Biochemist: The target is a subunit of toluene ortho-monooxygenase, and the binder is an 89-residue helical minibinder.

Target sequence: MSSTVFLALQANDDTRHVIDAIMADNPAASLDPQPAMVRITAPGTLVVRRETIEELIGRDFDLQELHVNMISLSGRVDETDDIFTLSWDR

Starting binder: SERREFLERFIRAMEEIIRAMEEEGDTFRVFLREYNEKVNKPASKLESPDEYVDDFQELFAEARVEGLSPKEAARELLEEARRKLREAP

Structure prediction before any mutation:
């Protein structure tokens, strides 16, 4: 069975469109909303794409700003200017 | 045992991570850079990496939700790993 990964973000006005972008780009992911926090869980890999976020918010987005709203995560991080990826690779 | 060896390496990694955060800043960015290099990348080579690390990341999330800073949450992980090592035979 594949290991799962998760990303936990603060739930606020600044992250609403980021969460929408993540769910659009990760159709196998599930979302668990909680007070002040959203946990997104995916089998194997979770991908966050700068392009999708920018389309939803209508302005440029610096992917490094994700860290401001991150609470916790699991999975090996691979990060470029355009893509943030969580995975348990082999 | 493999779990005891993991805990010993994890403790050393957490000590290094906390020192880095003291020097560079108490932020999630500094924590994540260090944790990814010292914990997640090595753990990804294990057969079931989530079995080794997920409890720690759940503890970290709980600490952060309760209002602890990233460095304070990292200290919670270090103390929990030390406690687990004391309980190992």
């Amino acid at each position: 069975m594949s290991s799962t990964v998760f990303l936990a973000l603060q739930a606020n006005d600044d992250t609403r469109h980021v969460i929408d972008a993540i769910m659009a780009d990760n159709p196998a992911a599930s979302l668990d909303p909680q007070p002040a926090m959203v946990r997104i869980t995916a089998p194997g890999t979770l991908v966050v794409r700068r392009e999708t976020i920018e389309e939803l918010i209508g302005r440029d987005f610096d992917l490094q700003e994700l860290h401001v709203n991150m609470i916790s995560l699991s999975g090996r991080v691979d990060e470029t200017d355009d893509i943030f990826t969580l995975s348990w690779d082999r | 045992s493999e779990r005891r060896e993991f805990l010993e390496r994890f403790i050393r990694a957490m000590e290094e991570i906390i020192r880095a955060m003291e020097e560079e800043g108490d932020t999630f960015r500094v924590f994540l850079r260090e944790y990814n290099e010292k914990v997640n990348k090595p753990a990804s080579k294990l057969e079931s990496p989530d079995e080794y690390v997920d409890d720690f990341q759940e503890l970290f999330a709980e600490a952060r939700v309760e209002g602890l800073s990233p460095k304070e949450a990292a200290r919670e992980l270090l103390e929990e790993a030390r406690r687990k090592l004391r309980e190992a035979p």

What does the site look like?

Structural biologist: It is mostly strands and loops, including the target's stretch from Met70 to Val77, along with Phe6, Arg39 and Trp88. All the structures and binding outcomes here are computed, not measured. Each candidate is compared with its parent, the best design so far.

Biochemist: Is leucine in place of Phe28, with alanine in place of Asp54, likely to harm binding?

Structural biologist: Yes, the predicted harm is large. In the parent, Phe28 on helix 2 rests against the target's Met70, Ser72 and Leu73, while Asp54 on helix 3 only grazes target Ser74. The candidate has no reliable placement, perhaps because leucine cannot cover the ring's footprint.

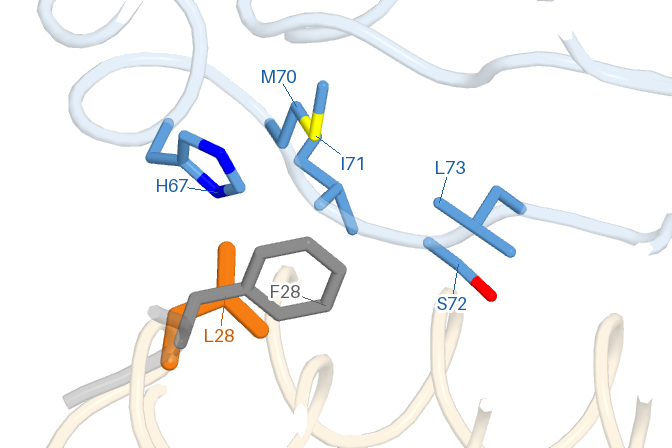
Leucine in place of Phe28, with the old side chain gray, the new one orange, and target residues including Met70, Ser72 and Leu73 blue. These views use one predicted model apiece and draw its polar contacts as dashes; only those that persist from model to model count as bonds in the text.

Biochemist: Does lysine in place of Asn40, with leucine in place of Gln57, make a stronger binder?

Structural biologist: No, it is predicted to be much weaker. Lys40 on helix 2 still touches target Gly75 and Trp88 but loses asparagine's hydrogen bond to the Gly75 backbone. Leu57 on helix 3 cannot make glutamine's side-chain bonds to target Ser72 and Leu73. Either mutation could be responsible.

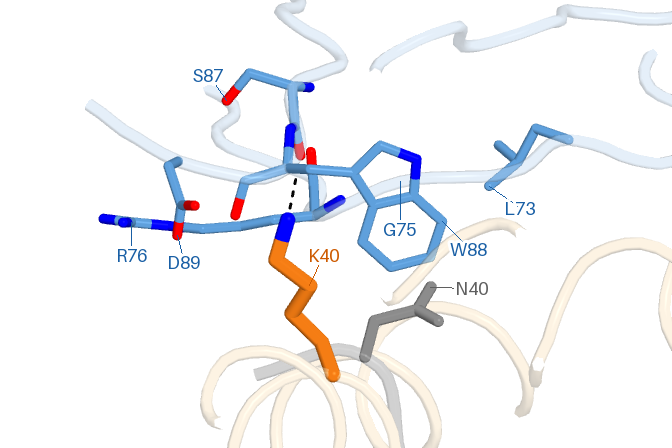
Lysine in place of Asn40, near target Gly75, Arg76 and Trp88.

Biochemist: Does aspartate in place of Phe28, with methionine in place of Asn36, improve complementarity?

Structural biologist: No, modelled binding worsens sharply, and no convincing complex emerges. Aspartate puts a charge where the ring met a largely hydrophobic patch. Methionine lacks the amide with which Asn36, also on helix 2, can hydrogen-bond to the backbone of target Val77.

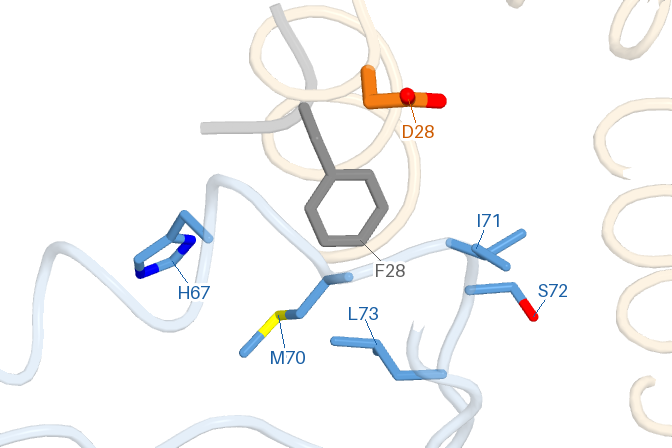
Aspartate in place of Phe28, near target Met70, Ser72 and Leu73.

Biochemist: Valine in place of Ser48 and methionine in place of Gln57: gain, loss or wash?

Structural biologist: A predicted loss. Position 48, in a loop, makes no lasting contact either way. Met57 keeps the backbone hydrogen bond to target Ser72 and touches Leu73, but gives up glutamine's side-chain bonds and its contact with target Phe6. The binder's Asn40 and Lys41 also lose packing.

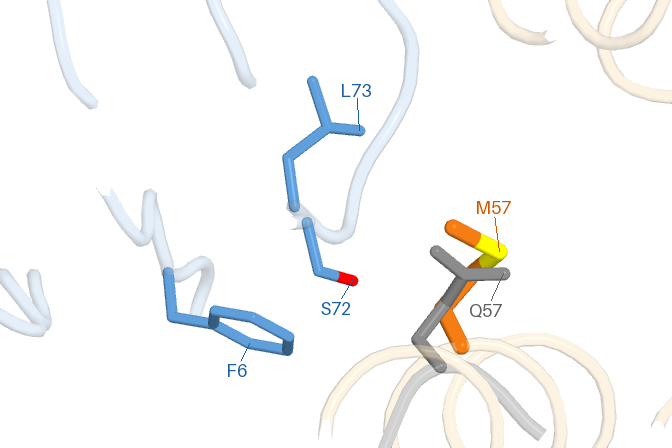
Methionine in place of Gln57, near target Phe6, Ser72 and Leu73.

Biochemist: Would threonine in place of Phe28 and valine in place of Pro49 be harmful?

Structural biologist: Yes, severely, by prediction, and the binder's position becomes uncertain. Threonine is probably too small to replace the ring, though changing Pro49, which meets target Trp88 from the start of helix 3, may contribute.

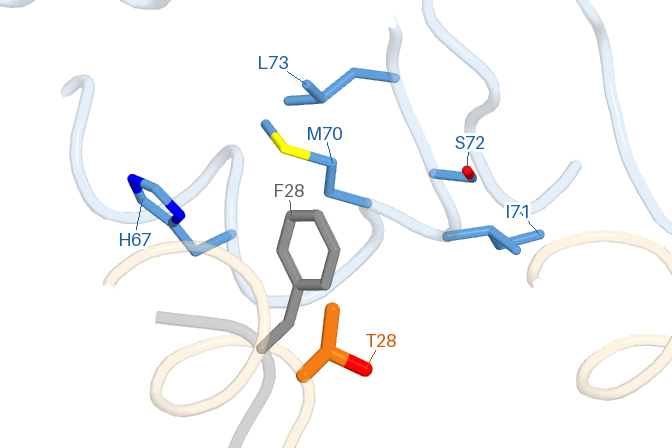
Threonine in place of Phe28, near target Met70, Ser72 and Leu73.

Biochemist: Is a candidate with tyrosine in place of Phe28 and glutamate in place of Asn40 stronger than the parent?

Structural biologist: No, it is expected to be far weaker. Tyr28 keeps target Met70 but loses Ser72 and Leu73, suggesting that the added hydroxyl fits poorly. Glu40 still bonds to target Gly75 but no longer touches Trp88.

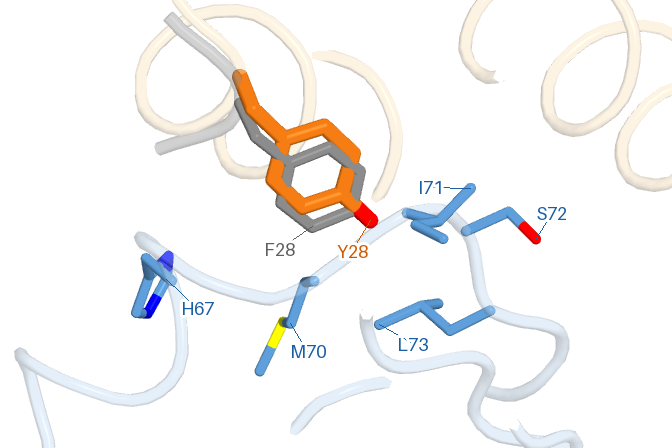
Tyrosine in place of Phe28, near target Met70, Ser72 and Leu73.

Biochemist: Does the fit improve with phenylalanine in place of Leu32 and valine in place of Phe60?

Structural biologist: No, computed binding worsens. Leu32 on helix 2 nestles against target Leu73, Val77 and Phe84. The bulkier ring meets target Ile71 and Ser72 instead, and may displace the binder's Phe28, which loses its packing. On helix 3, Val60 scarcely reaches target Ser72, which Phe60 covered.

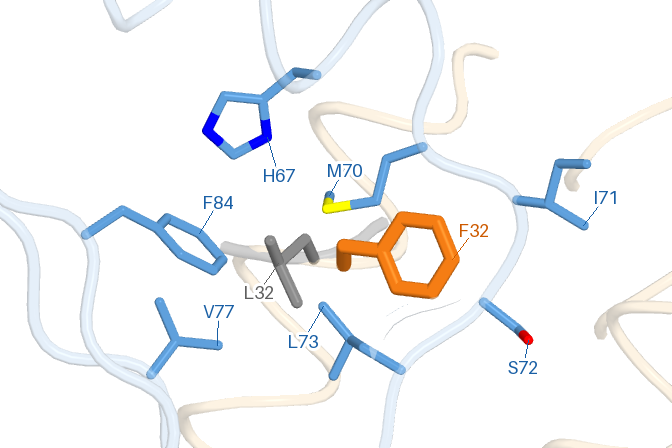
Phenylalanine in place of Leu32, near target Ile71, Ser72, Leu73, Val77 and Phe84.

Biochemist: A quick check on tyrosine in place of Arg3 and serine in place of Asn40: gain, loss or wash?

Structural biologist: A predicted gain, so this becomes the parent. Binder position 3, on helix 1, has no steady contact before or after. Ser40 only brushes target Gly75 and Trp88, while the binder's Ala43 and Ala61 now reach target Trp88 and Met37, respectively. A smaller residue may let the helices settle differently, but neither mutation is tested alone.

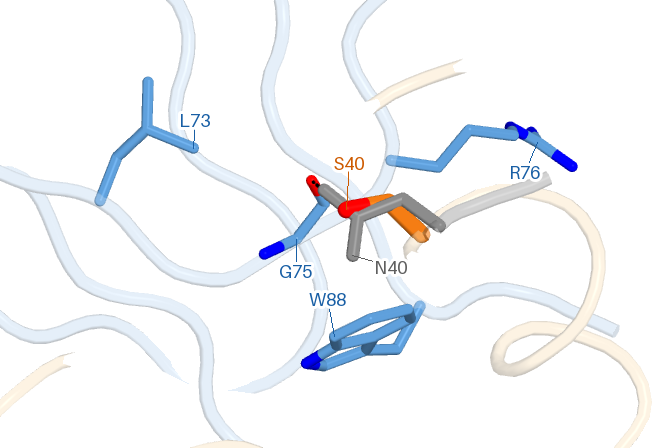
Serine in place of Asn40, near target Gly75, Arg76 and Trp88.

Biochemist: Is lysine in place of Leu46, with arginine in place of Phe60, likely to hurt?

Structural biologist: Yes, predicted binding falls steeply, leaving no dependable arrangement. Arginine puts a flexible, charged chain where a ring lay against target Ser72. Leu46 sits in a loop without stable target contact, so any effect there is probably indirect.

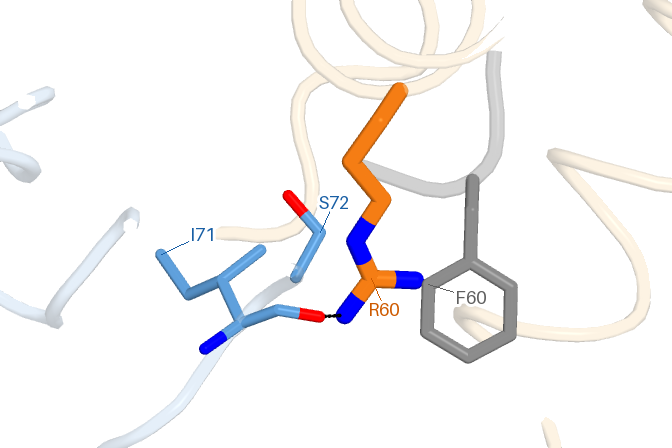
Arginine in place of Phe60, near target Ile71 and Ser72.

Biochemist: Is binding stronger with threonine in place of Val53 and tyrosine in place of Arg64?

Structural biologist: No, it is predicted to be about equivalent, and the parent stays. On helix 3, Thr53 loosens valine's contact with target Trp88, and Tyr64 still touches target Ile71 but loses arginine's bond to its backbone. New contacts, including binder Phe28 against target Ile71, may compensate.

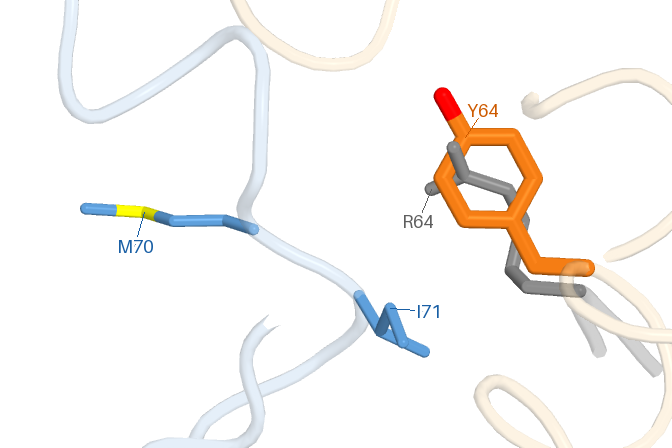
Tyrosine in place of Arg64, near target Met70 and Ile71.

Biochemist: Does glutamate in place of Asn36, with alanine in place of Ser48, improve complementarity?

Structural biologist: No, modelled binding is much worse. Glu36 loses the hydrogen bond to target Val77, plausibly because it is longer and its carboxylate cannot donate one. Ala48 gives up only a faint touch on target Ser3, while the binder's Ala43 and Ser44 come away from target Trp88.

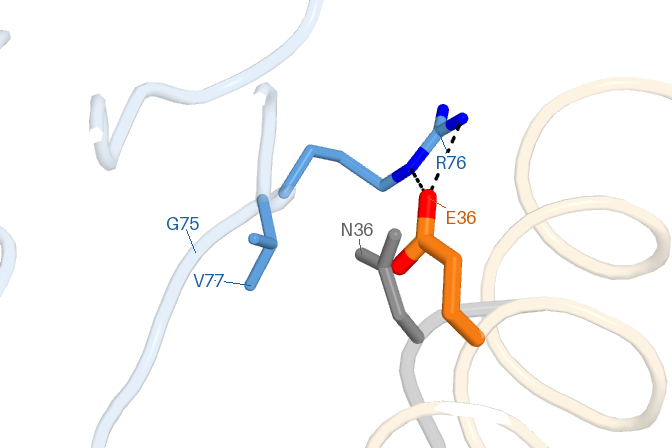
Glutamate in place of Asn36, near target Arg76 and Val77.

Biochemist: Leucine in place of Asn36 and serine in place of Phe60: gain, loss or wash?

Structural biologist: A large predicted loss, with no trustworthy bound structure. Leucine is close to asparagine in size, but its side chain cannot hydrogen-bond to target Val77. Serine removes the ring covering target Ser72, so both may matter.

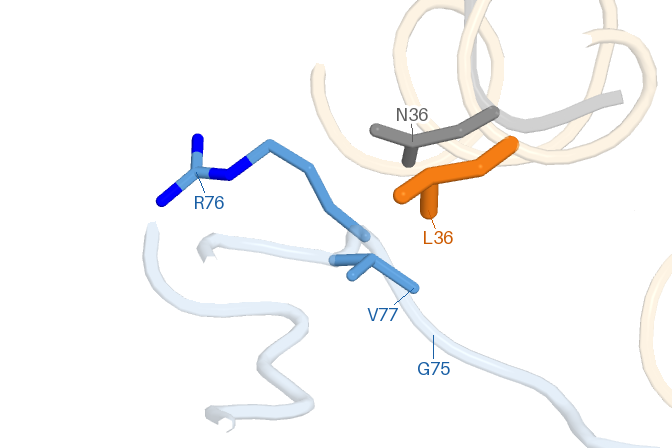
Leucine in place of Asn36, overlaid on the parent's pose near target Gly75, Arg76 and Val77.

Biochemist: Are tyrosine in place of Asn36 and phenylalanine in place of Val65 likely to be harmful?

Structural biologist: Yes, the expected damage is severe, and the binder again has no clear placement. Asn36 fits against target Val77, and Val65 on helix 3 against target Ile71. Large rings may crowd both spots.

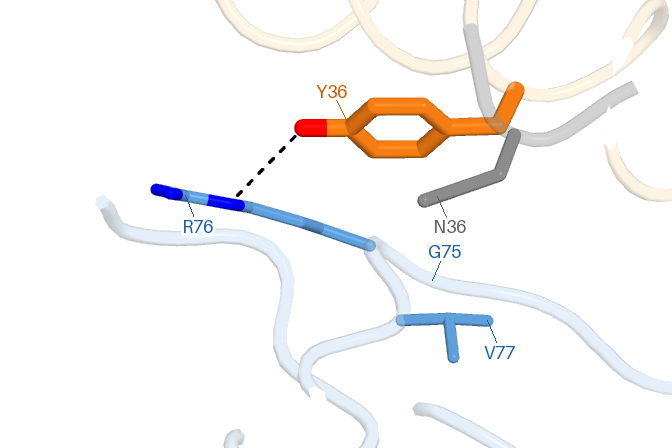
Tyrosine in place of Asn36, near target Gly75, Arg76 and Val77.

Biochemist: Does methionine in place of Gln57, with leucine in place of Glu58, give a stronger binder?

Structural biologist: Yes, it is predicted to be stronger, and both mutations carry forward. Met57 loses a side-chain bond to target Ser72 but keeps the backbone one, along with packing against target Phe6 and Leu73. Leu58 trades a salt bridge with target Arg39 for packing against Arg39 and Phe6. Hydrophobic cover around that ring may help. Met57 also appears in an earlier losing candidate, so context seems to matter.

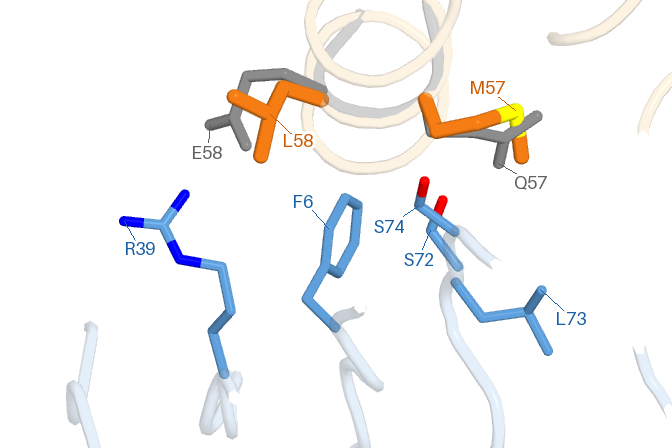
Methionine in place of Gln57 and leucine in place of Glu58, near target Phe6, Arg39, Ser72 and Leu73.

Biochemist: Does serine in place of Asp50, with glutamate in place of Leu58, improve the fit?

Structural biologist: No, computed binding is essentially unchanged, so the parent stays. Early in helix 3, Ser50 swaps aspartate's hydrogen bonds to target Ser3 and Thr4 for one to the Ser2 backbone. Glu58 restores the salt bridge and still lies against target Phe6 and Arg39, so that packing does not require leucine.

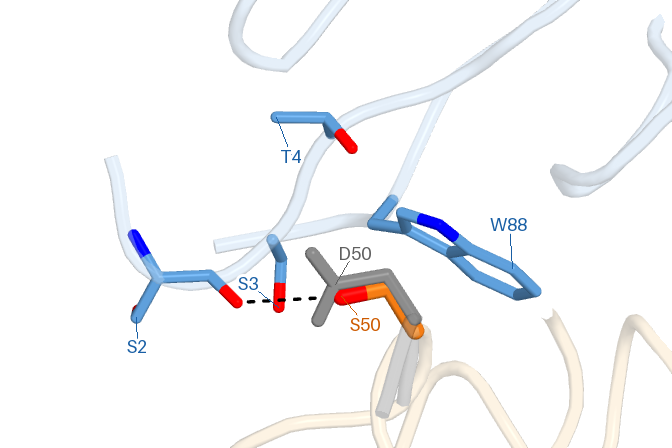
Serine in place of Asp50, near target Ser2, Ser3 and Thr4.

Biochemist: Glutamate in place of Lys45 and glycine in place of Asp54: gain, loss or wash?

Structural biologist: A predicted gain, and both are kept. Position 45 on helix 2 only skims target Arg90 either way, although a negative charge may suit that neighbour. Gly54 gives up packing against target Phe6 and a hydrogen bond to Ser74, so its own contacts don't explain the gain. Elsewhere, the binder's Tyr35 now meets target Leu73 and bonds to the Gly75 backbone, while the binder's Ser40 loses its bond there.

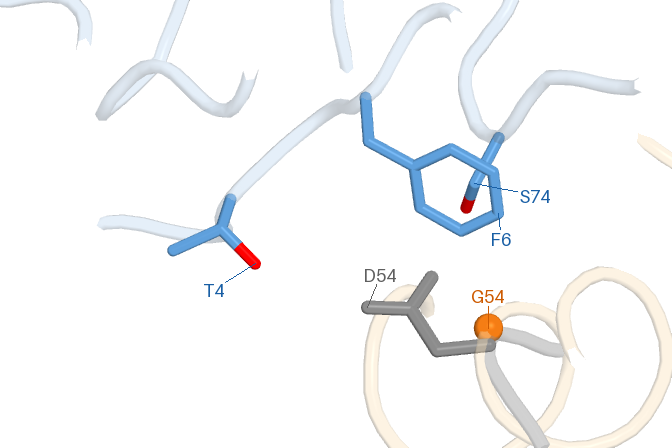
Glycine in place of Asp54, near target Thr4, Phe6 and Ser74.

Biochemist: Which design comes out best overall?

Structural biologist: That candidate, predicted to bind far better than the start, with a confidently modelled interface. It carries Tyr3, Ser40, Glu45, Gly54, Met57 and Leu58.

Final binder: SEYREFLERFIRAMEEIIRAMEEEGDTFRVFLREYNEKVSKPASELESPDEYVGDFMLLFAEARVEGLSPKEAARELLEEARRKLREAP

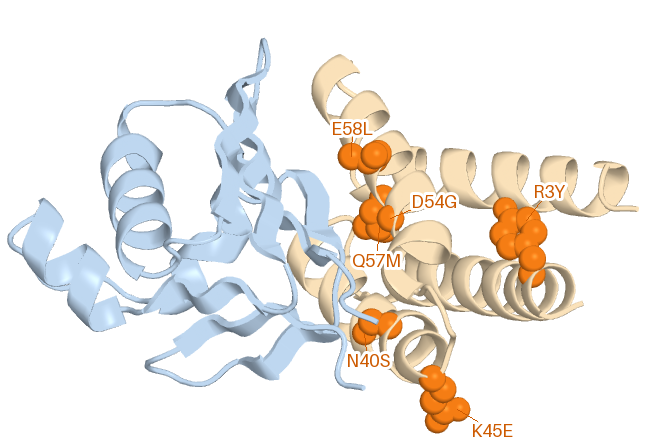
The final complex, with the target pale blue, the binder pale orange, and side chains that differ from the start as orange spheres.

Biochemist: So what does this target want from a binder?

Structural biologist: The predictions favor two helices covering the target's Met70 to Val77 with hydrophobic packing and hydrogen bonds to its backbone. On binder helix 2, that means a plain aromatic ring at Phe28, an aliphatic chain at Leu32, and hydrogen-bonding groups at Tyr35 and Asn36. Small residues at binder positions 40 and 43 appear to suit target Trp88.

On helix 3, they favor Met57 and Leu58 around target Phe6, Phe60 over target Ser72, and compact Val65 beside target Ile71. Binder positions 50, 53, 58 and 64 seem more tolerant, and 54 can do without a side chain.

They argue against shrinking Phe28 or making it polar, replacing Asn36 or Phe60, enlarging Leu32, and putting long, charged side chains at 40. Since the mutations all come in pairs, each of these preferences is an inference.